# Side-chain substitutions in a minibinder against bacterial spermidine synthase

The target is a bacterial spermidine synthase, possibly a single domain of the enzyme.

Target sequence: MKAQIYNWHGWCGETEPDRLRAYYLEALAACGFKVLRIAEHYFTPQGYTALFLLAESHFAIHTFPEHSRTYLELSSCVPLPFARFTADFTADTTPNP

Its site is a face of beta strands with adjoining loops, approached by a helical minibinder of 80 residues.

Starting binder sequence: GSSDSSGFEEFEREFREFFAELRELAAEAVREGDKERLEIVYLHVKSLLETAKNFGMSDEVIKEAEKLLEEIYELLEAMQ

Folding the sequences together gives this model.
């Protein structure tokens, strides 16, 4: 098999679900991914999870508002968009919209 | 919306739609004779299965993902 999966994870400081969803929809598209579907869940007492199904990949968001952090995960079968995403997102910077 | 206690079940239902999408992509790859694309779908489902486990989805969802993996594996073998 020549097909390969590339995995990345990271943390960011943004915890607001609407900001995270909008930011990563644009960021993934800019890297060359195509978003097919989104599944979302709000946990009690707090926390938000989103799963983005991409054409050959998926992206996950899990917020921890009590720690002011958000866990991000990208699993991709396509190397070039993956490399662009990781190069842009390796810094725990500005999820500024 | 959801009624009182069914919010996670709705999330699981939305997640199951991912498997429906991937099943369609697998079928398309088979119709086109594109074994490489089908291998990509196989790995994609395998990665989603790990994600489902990490999010604590039900055993039923996990078993559905495992069944889809087996189905795609059989399709890969049929394409030789």
């Amino acid at each position: 098999m020549k097909a390969q999966i590339y995995n990345w994870h990271g943390w960011c400081g943004e915890t607001e679900p609407d900001r995270l969803r909008a930011y990563y929809l644009e960021a993934l598209a800019a890297c060359g991914f195509k978003v097919l579907r989104i599944a979302e869940h709000y946990f009690t007492p707090q926390g938000y999870t989103a799963l983005f199904l991409l054409a050959e990949s998926h992206f996950a968001i899990h917020t921890f508002p009590e720690h002011s952090r958000t866990y991000l995960e990208l699993s991709s079968c396509v190397p070039l968009p993956f490399a662009r995403f990781t190069a842009d997102f390796t810094a725990d910077t500005t999820p500024n919209p | 919306g959801s009624s009182d206690s069914s919010g996670f079940e709705e999330f699981e239902r939305e997640f199951r739609e991912f498997f429906a999408e991937l099943r369609e992509l697998a079928a398309e790859a088979v119709r086109e004779g594109d074994k490489e694309r089908l291998e990509i779908v196989y790995l994609h489902v395998k990665s989603l299965l790990e994600t489902a486990k990490n999010f604590g989805m039900s055993d039923e969802v996990i078993k559905e993902a495992e069944k889809l993996l087996e189905e795609i594996y059989e399709l890969l073998e049929a394409m030789q």

Initially, binder helix 1 lies along target Arg37 to His41 and reaches target Leu51 and Leu53. Helix 2 meets target Thr49, Leu51, Glu56 to His58, Cys77 and the N-terminal loop. All structures and effects on binding reported here come from computation, not from experiment.

(1) Phe11Ala has a large predicted consequence for complex formation: a loss. Binder Phe11, in helix 1, rests against target Ala39, Glu40 and His41, whereas the alanine variant cannot be placed reliably on the target. The ring probably anchors the helix in a way a methyl group cannot, and Phe11 stays.

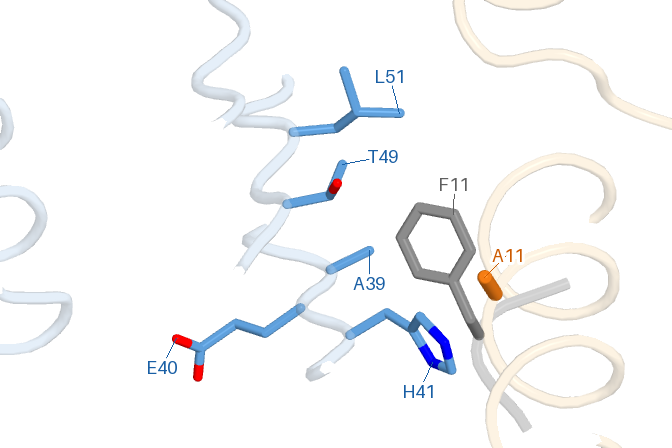
Binder Phe11Ala, with the old side chain in gray, the new one in orange and target Ala39, Glu40, His41, Thr49 and Leu51 in blue. Only one of the repeated predictions is pictured each time, with dashes for its possible hydrogen bonds; the text counts only contacts that most of the models share.

(2) In the Glu36Arg variant, predicted target binding is diminished. Binder Glu36, in helix 2, has no steady partner, and arginine only grazes target Met1. Contacts shift elsewhere: binder Leu22 reaches target Leu53, but binder Thr51 loses its hydrogen bond to target His58. The charge reversal may disturb how the helix sits, and it is not kept.

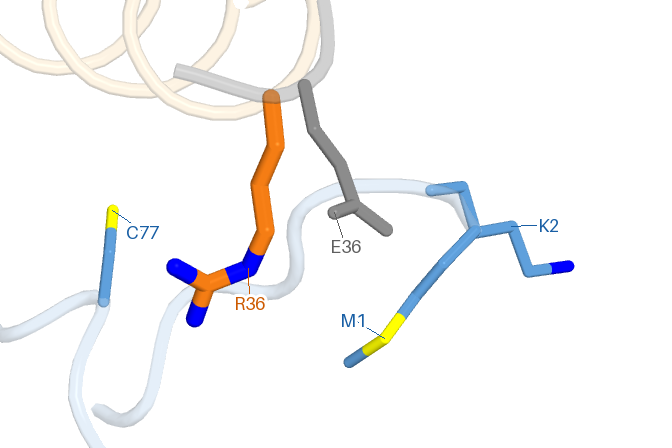
Binder Glu36Arg with target Met1, Lys2 and Cys77.

(3) After Glu14Ile, the binder is expected to hold the target far more loosely than the best design so far does. Both helix 1 side chains touch target Ala39, but isoleucine cannot reproduce the glutamate's hydrogen bond to the backbone of target Glu40. Binder Phe18 and Thr51 also lose some packing, suggesting that this bond helps align the wider interface. Glu14 is retained.

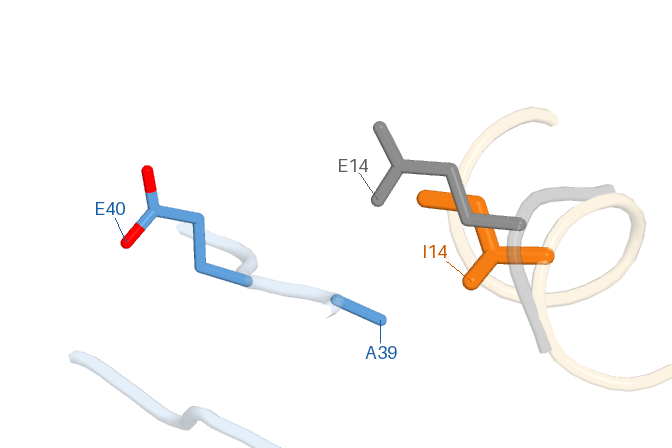
Binder Glu14Ile with target Ala39 and Glu40.

(4) Relative to the best design so far, Glu17Gln makes the modelled interaction neither stronger nor weaker. This helix 1 residue still lies against target Arg37, but the neutral amide gives up the salt bridge. That charge pair appears to add little, and the substitution is not adopted.

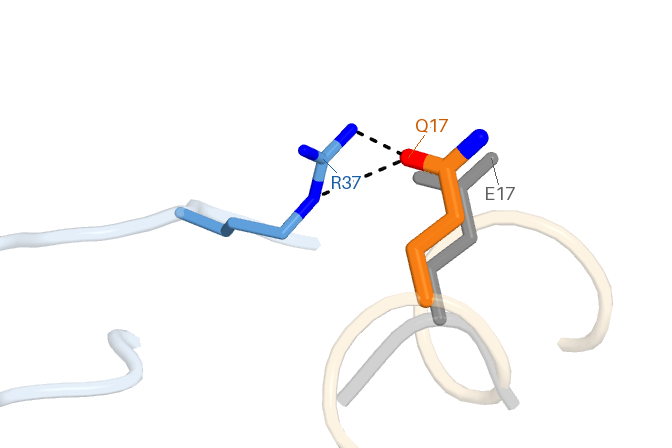
Binder Glu17Gln with target Arg37.

(5) The model suggests that Phe8Val leaves affinity about where it was. Valine preserves the contact with target His41 near the start of helix 1, and the binder's own Arg37 gains a salt bridge to target Glu56. A ring seems dispensable here, but without a gain Phe8 stays.

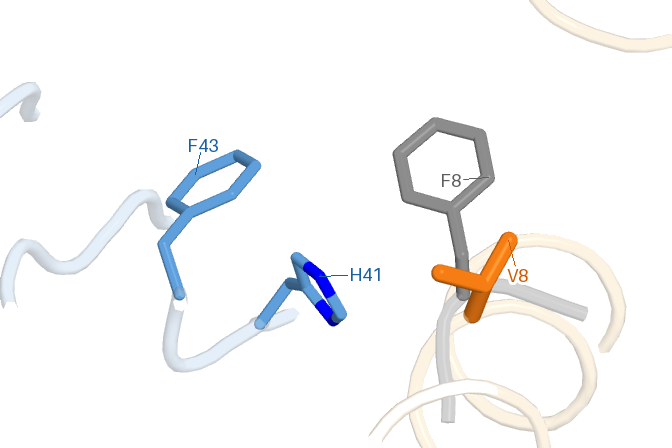
Binder Phe8Val with target His41 and Phe43.

(6) Phe8Ala, Glu21Arg and Leu43Glu together bring a large predicted loss in complex formation. The original residues meet target His41, Arg37 and Leu53, and Ala3 and Gln4, respectively; the variant has no dependable bound structure. Binder Arg21 might repel target Arg37, Glu43 might bury a charge, and Ala8 offers less surface. These effects cannot be separated, and all three substitutions are dropped.

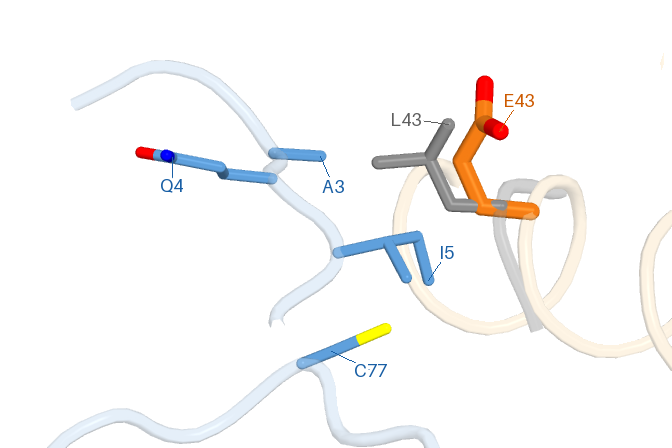
Binder Leu43Glu with target Ala3, Gln4, Ile5 and Cys77.

(7) In the variant carrying Phe15Asn, Tyr42Trp and Phe55Trp, computed binding is diminished. Binder Asn15 only brushes target Leu51, against which phenylalanine rests. Binder Trp55 keeps target Thr49 and Leu51 and adds His62, while position 42 has no steady contact before or after. A polar amide beside the target leucine is a plausible but unisolated cause, and the set is discarded.

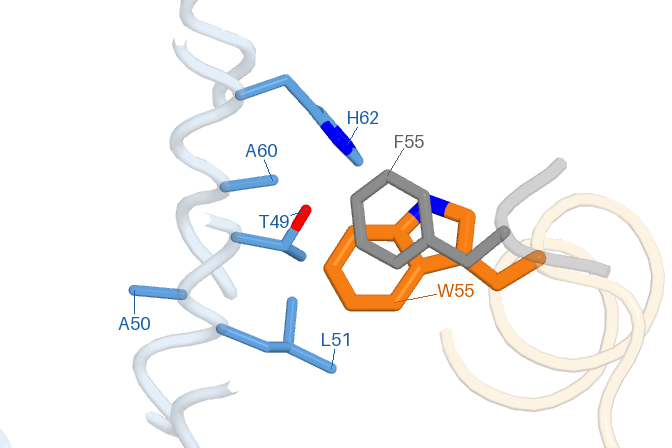
Binder Phe55Trp with target Thr49, Leu51, Ala60 and His62.

(8) After Glu17Asp, Leu48Ser and Phe55Leu, the binder's predicted hold is far looser than that of the best design so far. Binder Asp17 preserves the salt bridge to target Arg37, but in helix 2 the smaller Ser48 and Leu55 scarcely reach target His58 and Leu51, respectively. Binder Glu14 also loses its bond to the target backbone. Reduced coverage of the strands probably contributes, and none is kept.

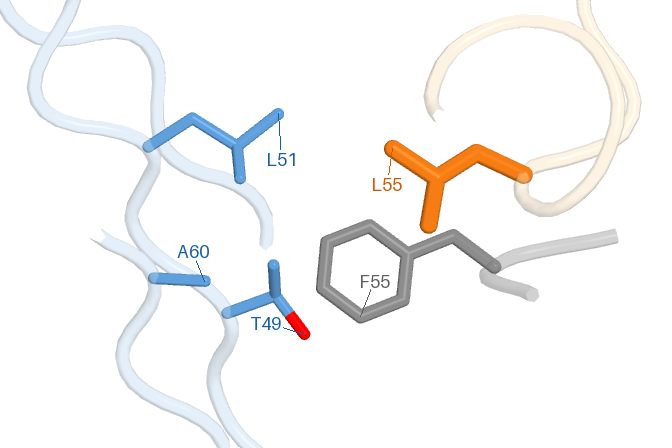
Binder Phe55Leu with target Thr49, Leu51 and Ala60.

(9) Relative to the best design so far, Glu21Ile with Ile40Lys makes the modelled interaction stronger. Binder Ile21 forfeits a salt bridge but stays against target Arg37 and Leu53, whose aliphatic surfaces may suit it better. In helix 2, Lys40 keeps target Cys77 but loses the packing against target Glu56, and binder Glu39 gains a hydrogen bond to the backbone of target Ala3. Neither substitution can be credited alone, and both are carried forward.

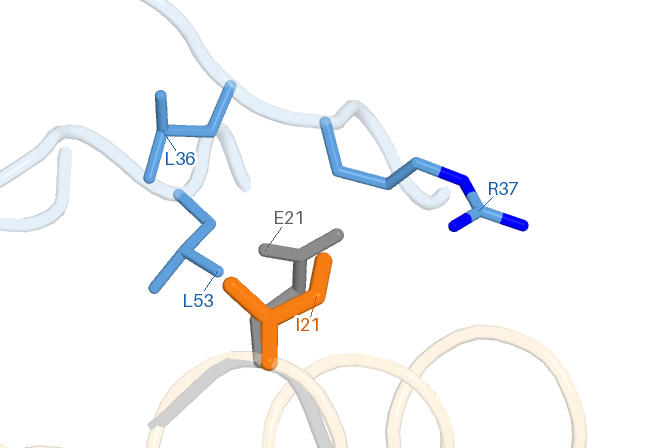
Binder Glu21Ile with target Leu36, Arg37 and Leu53.

(10) The model suggests that His44Gln leaves affinity higher than before. Like histidine, this helix 2 glutamine contacts target Glu56 and hydrogen-bonds to the backbone of target Ser57, but it also bonds to the backbone of target Leu54. Its flexible amide, both donor and acceptor, probably fits this stretch of main chain better. Gln44 is carried forward.

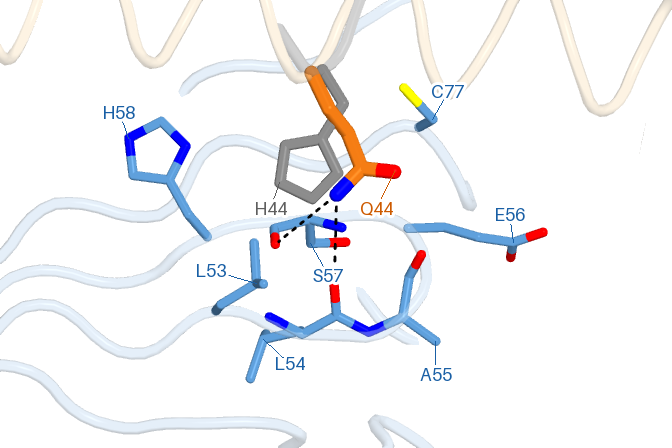
Binder His44Gln with target Leu54, Glu56, Ser57 and their neighbours.

(11) Phe18Leu makes essentially no predicted difference to complex formation. In helix 1, leucine retains target Arg37, Leu51 and Leu53 but releases Ile38 and Ala39. Target Leu51 also exchanges contact with binder Phe11 for contact with binder Leu48, so repacking may offset the smaller side chain. Phe18 stays.

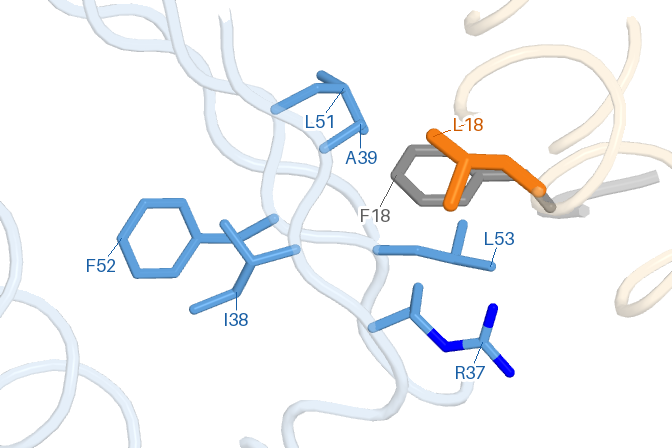
Binder Phe18Leu with target Arg37 to Ala39 and Leu51 to Leu53.

(12) In the Leu43Phe variant, predicted binding is diminished. Binder Leu43, in helix 2, fits among target Ala3, Gln4, Ile5 and Cys77, whereas phenylalanine keeps only Ala3 and Ile5. The backbone hydrogen bond from binder Gly7 to target His41 also disappears. The rigid ring seems to fit poorly, and leucine is retained.

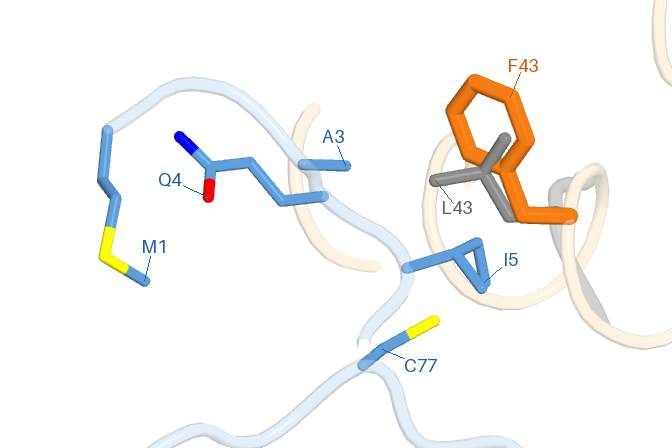
Binder Leu43Phe with target Met1, Ala3, Gln4, Ile5 and Cys77.

(13) After Phe8Tyr, Ser47Ala and Lys63Asn, the binder is expected to hold the target more tightly than the best design so far does. Binder Tyr8 keeps target His41 and adds Phe43. In helix 2, Ala47 gives up a hydrogen bond to target Ser75 and only skims target Ile5, His58 and Ser75. Position 63, in helix 3, has no steady contact in either form. The added aromatic packing may outweigh the lost bond, although no substitution is isolated. All three are carried forward.

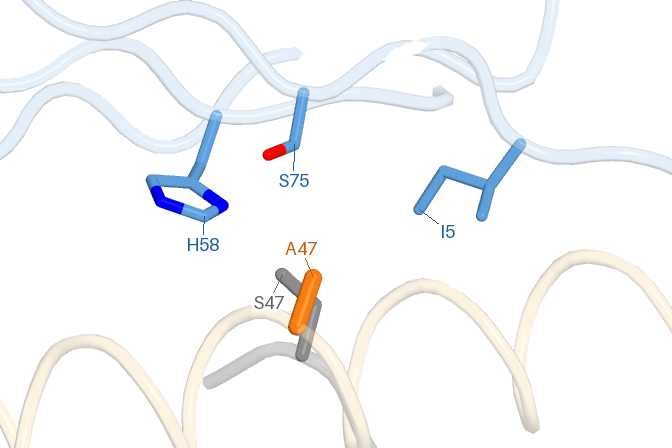
Binder Ser47Ala with target Ile5, His58 and Ser75.

(14) Relative to the best design so far, Gly7Ala with Leu25Met makes the computed interaction neither stronger nor weaker. In helix 1, Ala7 loses the backbone hydrogen bond to target His41, while Met25, like leucine, hardly reaches target Ala55. Both positions appear peripheral, and neither substitution is adopted.

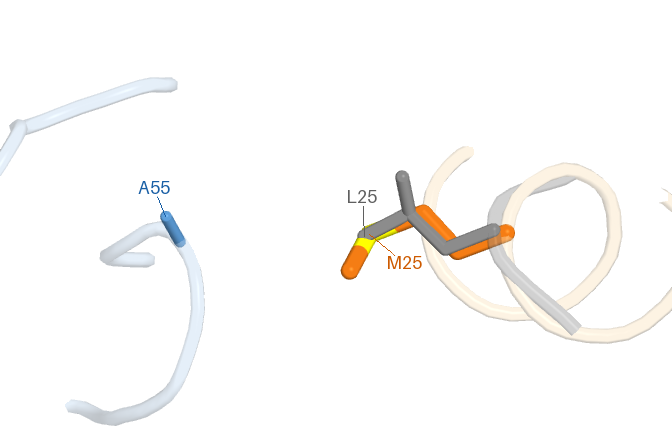
Binder Leu25Met with target Ala55.

(15) The model suggests that Gly7Ala, Phe18Leu and Ala27Lys leave affinity lower than before. Binder Ala7 again lacks the bond to target His41, and Leu18 loses the ring's contacts with target Ile38 and Phe52. Position 27, also in helix 1, has no steady partner either way. The lost contacts may account for the decline, and the set is dropped.

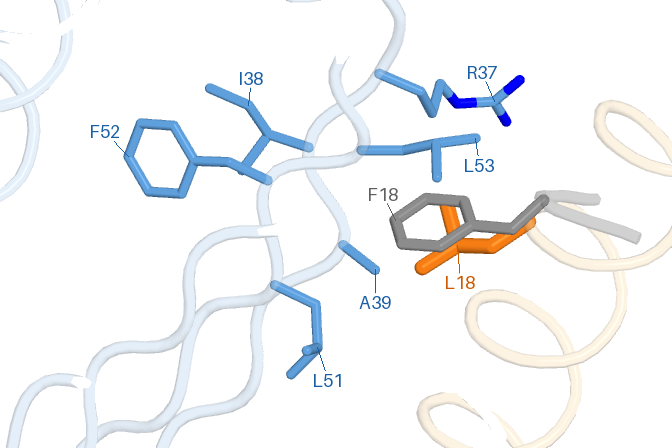
Binder Phe18Leu with target Arg37, Ile38, Ala39, Leu51, Phe52 and Leu53.

(16) For Tyr42Asn, the predicted consequence for complex formation is a loss. Binder Tyr42, in helix 2, now lies against target Met1, a contact that asparagine does not maintain. Binder Glu39 also loses its hydrogen bonds to the backbone of target Lys2 and Ala3, and binder Leu43 parts from target Met1. The ring probably steadies the target's N-terminus, and it is retained.

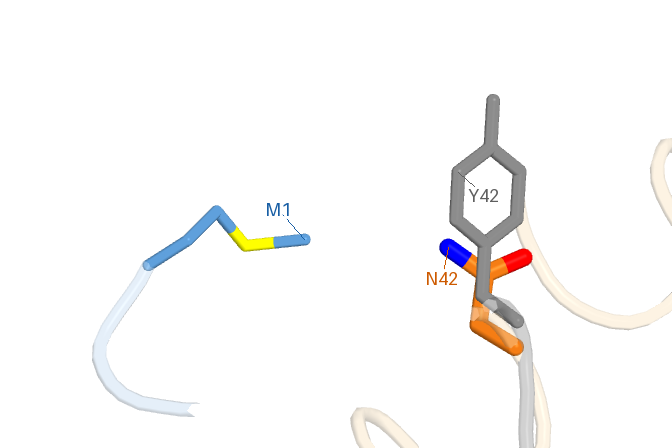
Binder Tyr42Asn with target Met1.

(17) After Phe18Leu alone, the binder is predicted to hold the target more loosely than the best design so far does. Leucine loses target Ile38 and Phe52, and target Leu51 again trades binder Phe11 for binder Leu48. The same substitution is neutral in variant 11, so its cost seems to depend on context, though the contacts do not clearly explain the difference. Phe18 stays.

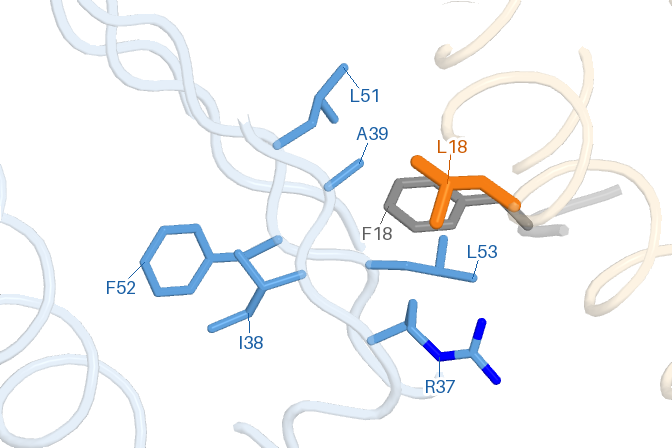
Binder Phe18Leu beside target Arg37 to Ala39 and Leu51 to Leu53.

(18) Relative to the best design so far, Phe15Leu leaves the modelled interaction about as strong. Either side chain reaches from helix 1 to target Leu51, suggesting that this contact needs nonpolar surface but not an aromatic ring. The substitution is not adopted.

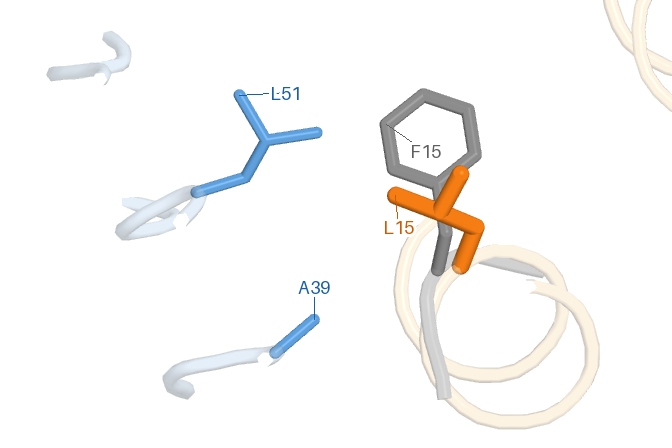
Binder Phe15Leu with target Ala39 and Leu51.

(19) The model suggests that Phe15Val, Phe18Leu and Ala27Lys leave affinity higher than before. Binder Val15 keeps target Leu51, Leu18 retains only target Arg37, Ala39 and Leu53, and Lys27 has no steady partner. Binder Leu48 again replaces binder Phe11 against target Leu51. Since Leu18 and Lys27 also occur in the unfavorable variant 15, valine may let the smaller side chains settle together. Val15 is not tested alone, however, and the contacts do not explain the gain. All three are carried forward.

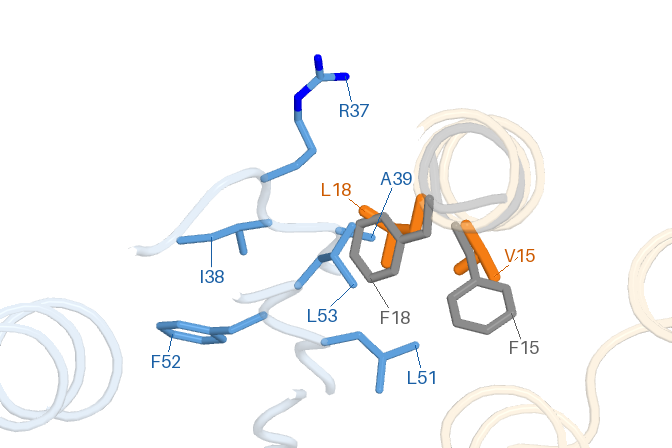
Binder Phe18Leu and Phe15Val with target Arg37 to Ala39 and Leu51 to Leu53.

Variant 19 is the best design overall, with a confidently modelled interface and predicted binding far better than that of the starting design. It carries Phe8Tyr, Phe15Val, Phe18Leu, Glu21Ile, Ala27Lys, Ile40Lys, His44Gln, Ser47Ala and Lys63Asn.

Final binder sequence: GSSDSSGYEEFEREVRELFAILRELAKEAVREGDKERLEKVYLQVKALLETAKNFGMSDEVINEAEKLLEEIYELLEAMQ

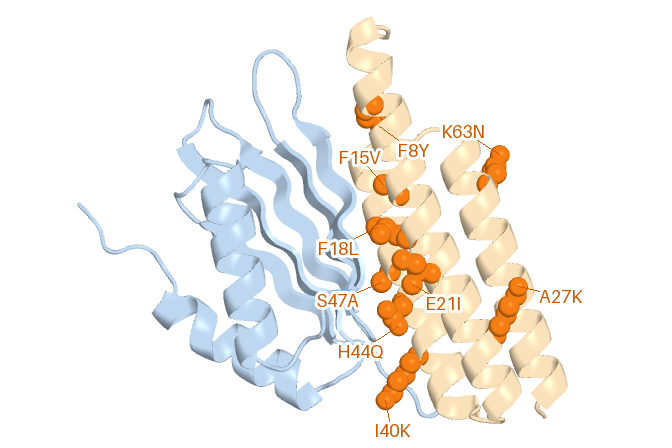
The whole final complex, with the target in pale blue, the binder in pale orange and side chains that differ from the start as orange spheres.

For this target, the predictions favor nonpolar coverage of the strands around target Ala39, Leu51 and Leu53. On binder helix 1, this means phenylalanine at position 11 and hydrophobic residues at 15, 18 and 21, where the combination seems to matter more than size. Binder Tyr8 extends the coverage to target Phe43. On helix 2, Leu48 and Phe55 cover target Leu51 and its neighbours, while Tyr42 and Leu43 appear to support the association with the target's N-terminal loop.

The favored polar contacts are chiefly hydrogen bonds to the target backbone: binder Glu14 to target Glu40, binder Gln44 to target Leu54, and binder Glu39 to target Lys2 and Ala3. Binder Glu17 and Lys40 form salt bridges with target Arg37 and Glu56 in the final complex, although the former appears dispensable.

The predictions argue against alanine at binder position 11, isoleucine at 14, arginine at 36, asparagine at 42 and phenylalanine at 43, and they give no reason to shrink Phe18 on its own. With less certainty, because the evidence comes from combined substitutions, they also disfavor polar residues at 15, 43 and 48, arginine at 21 and a smaller side chain at 55.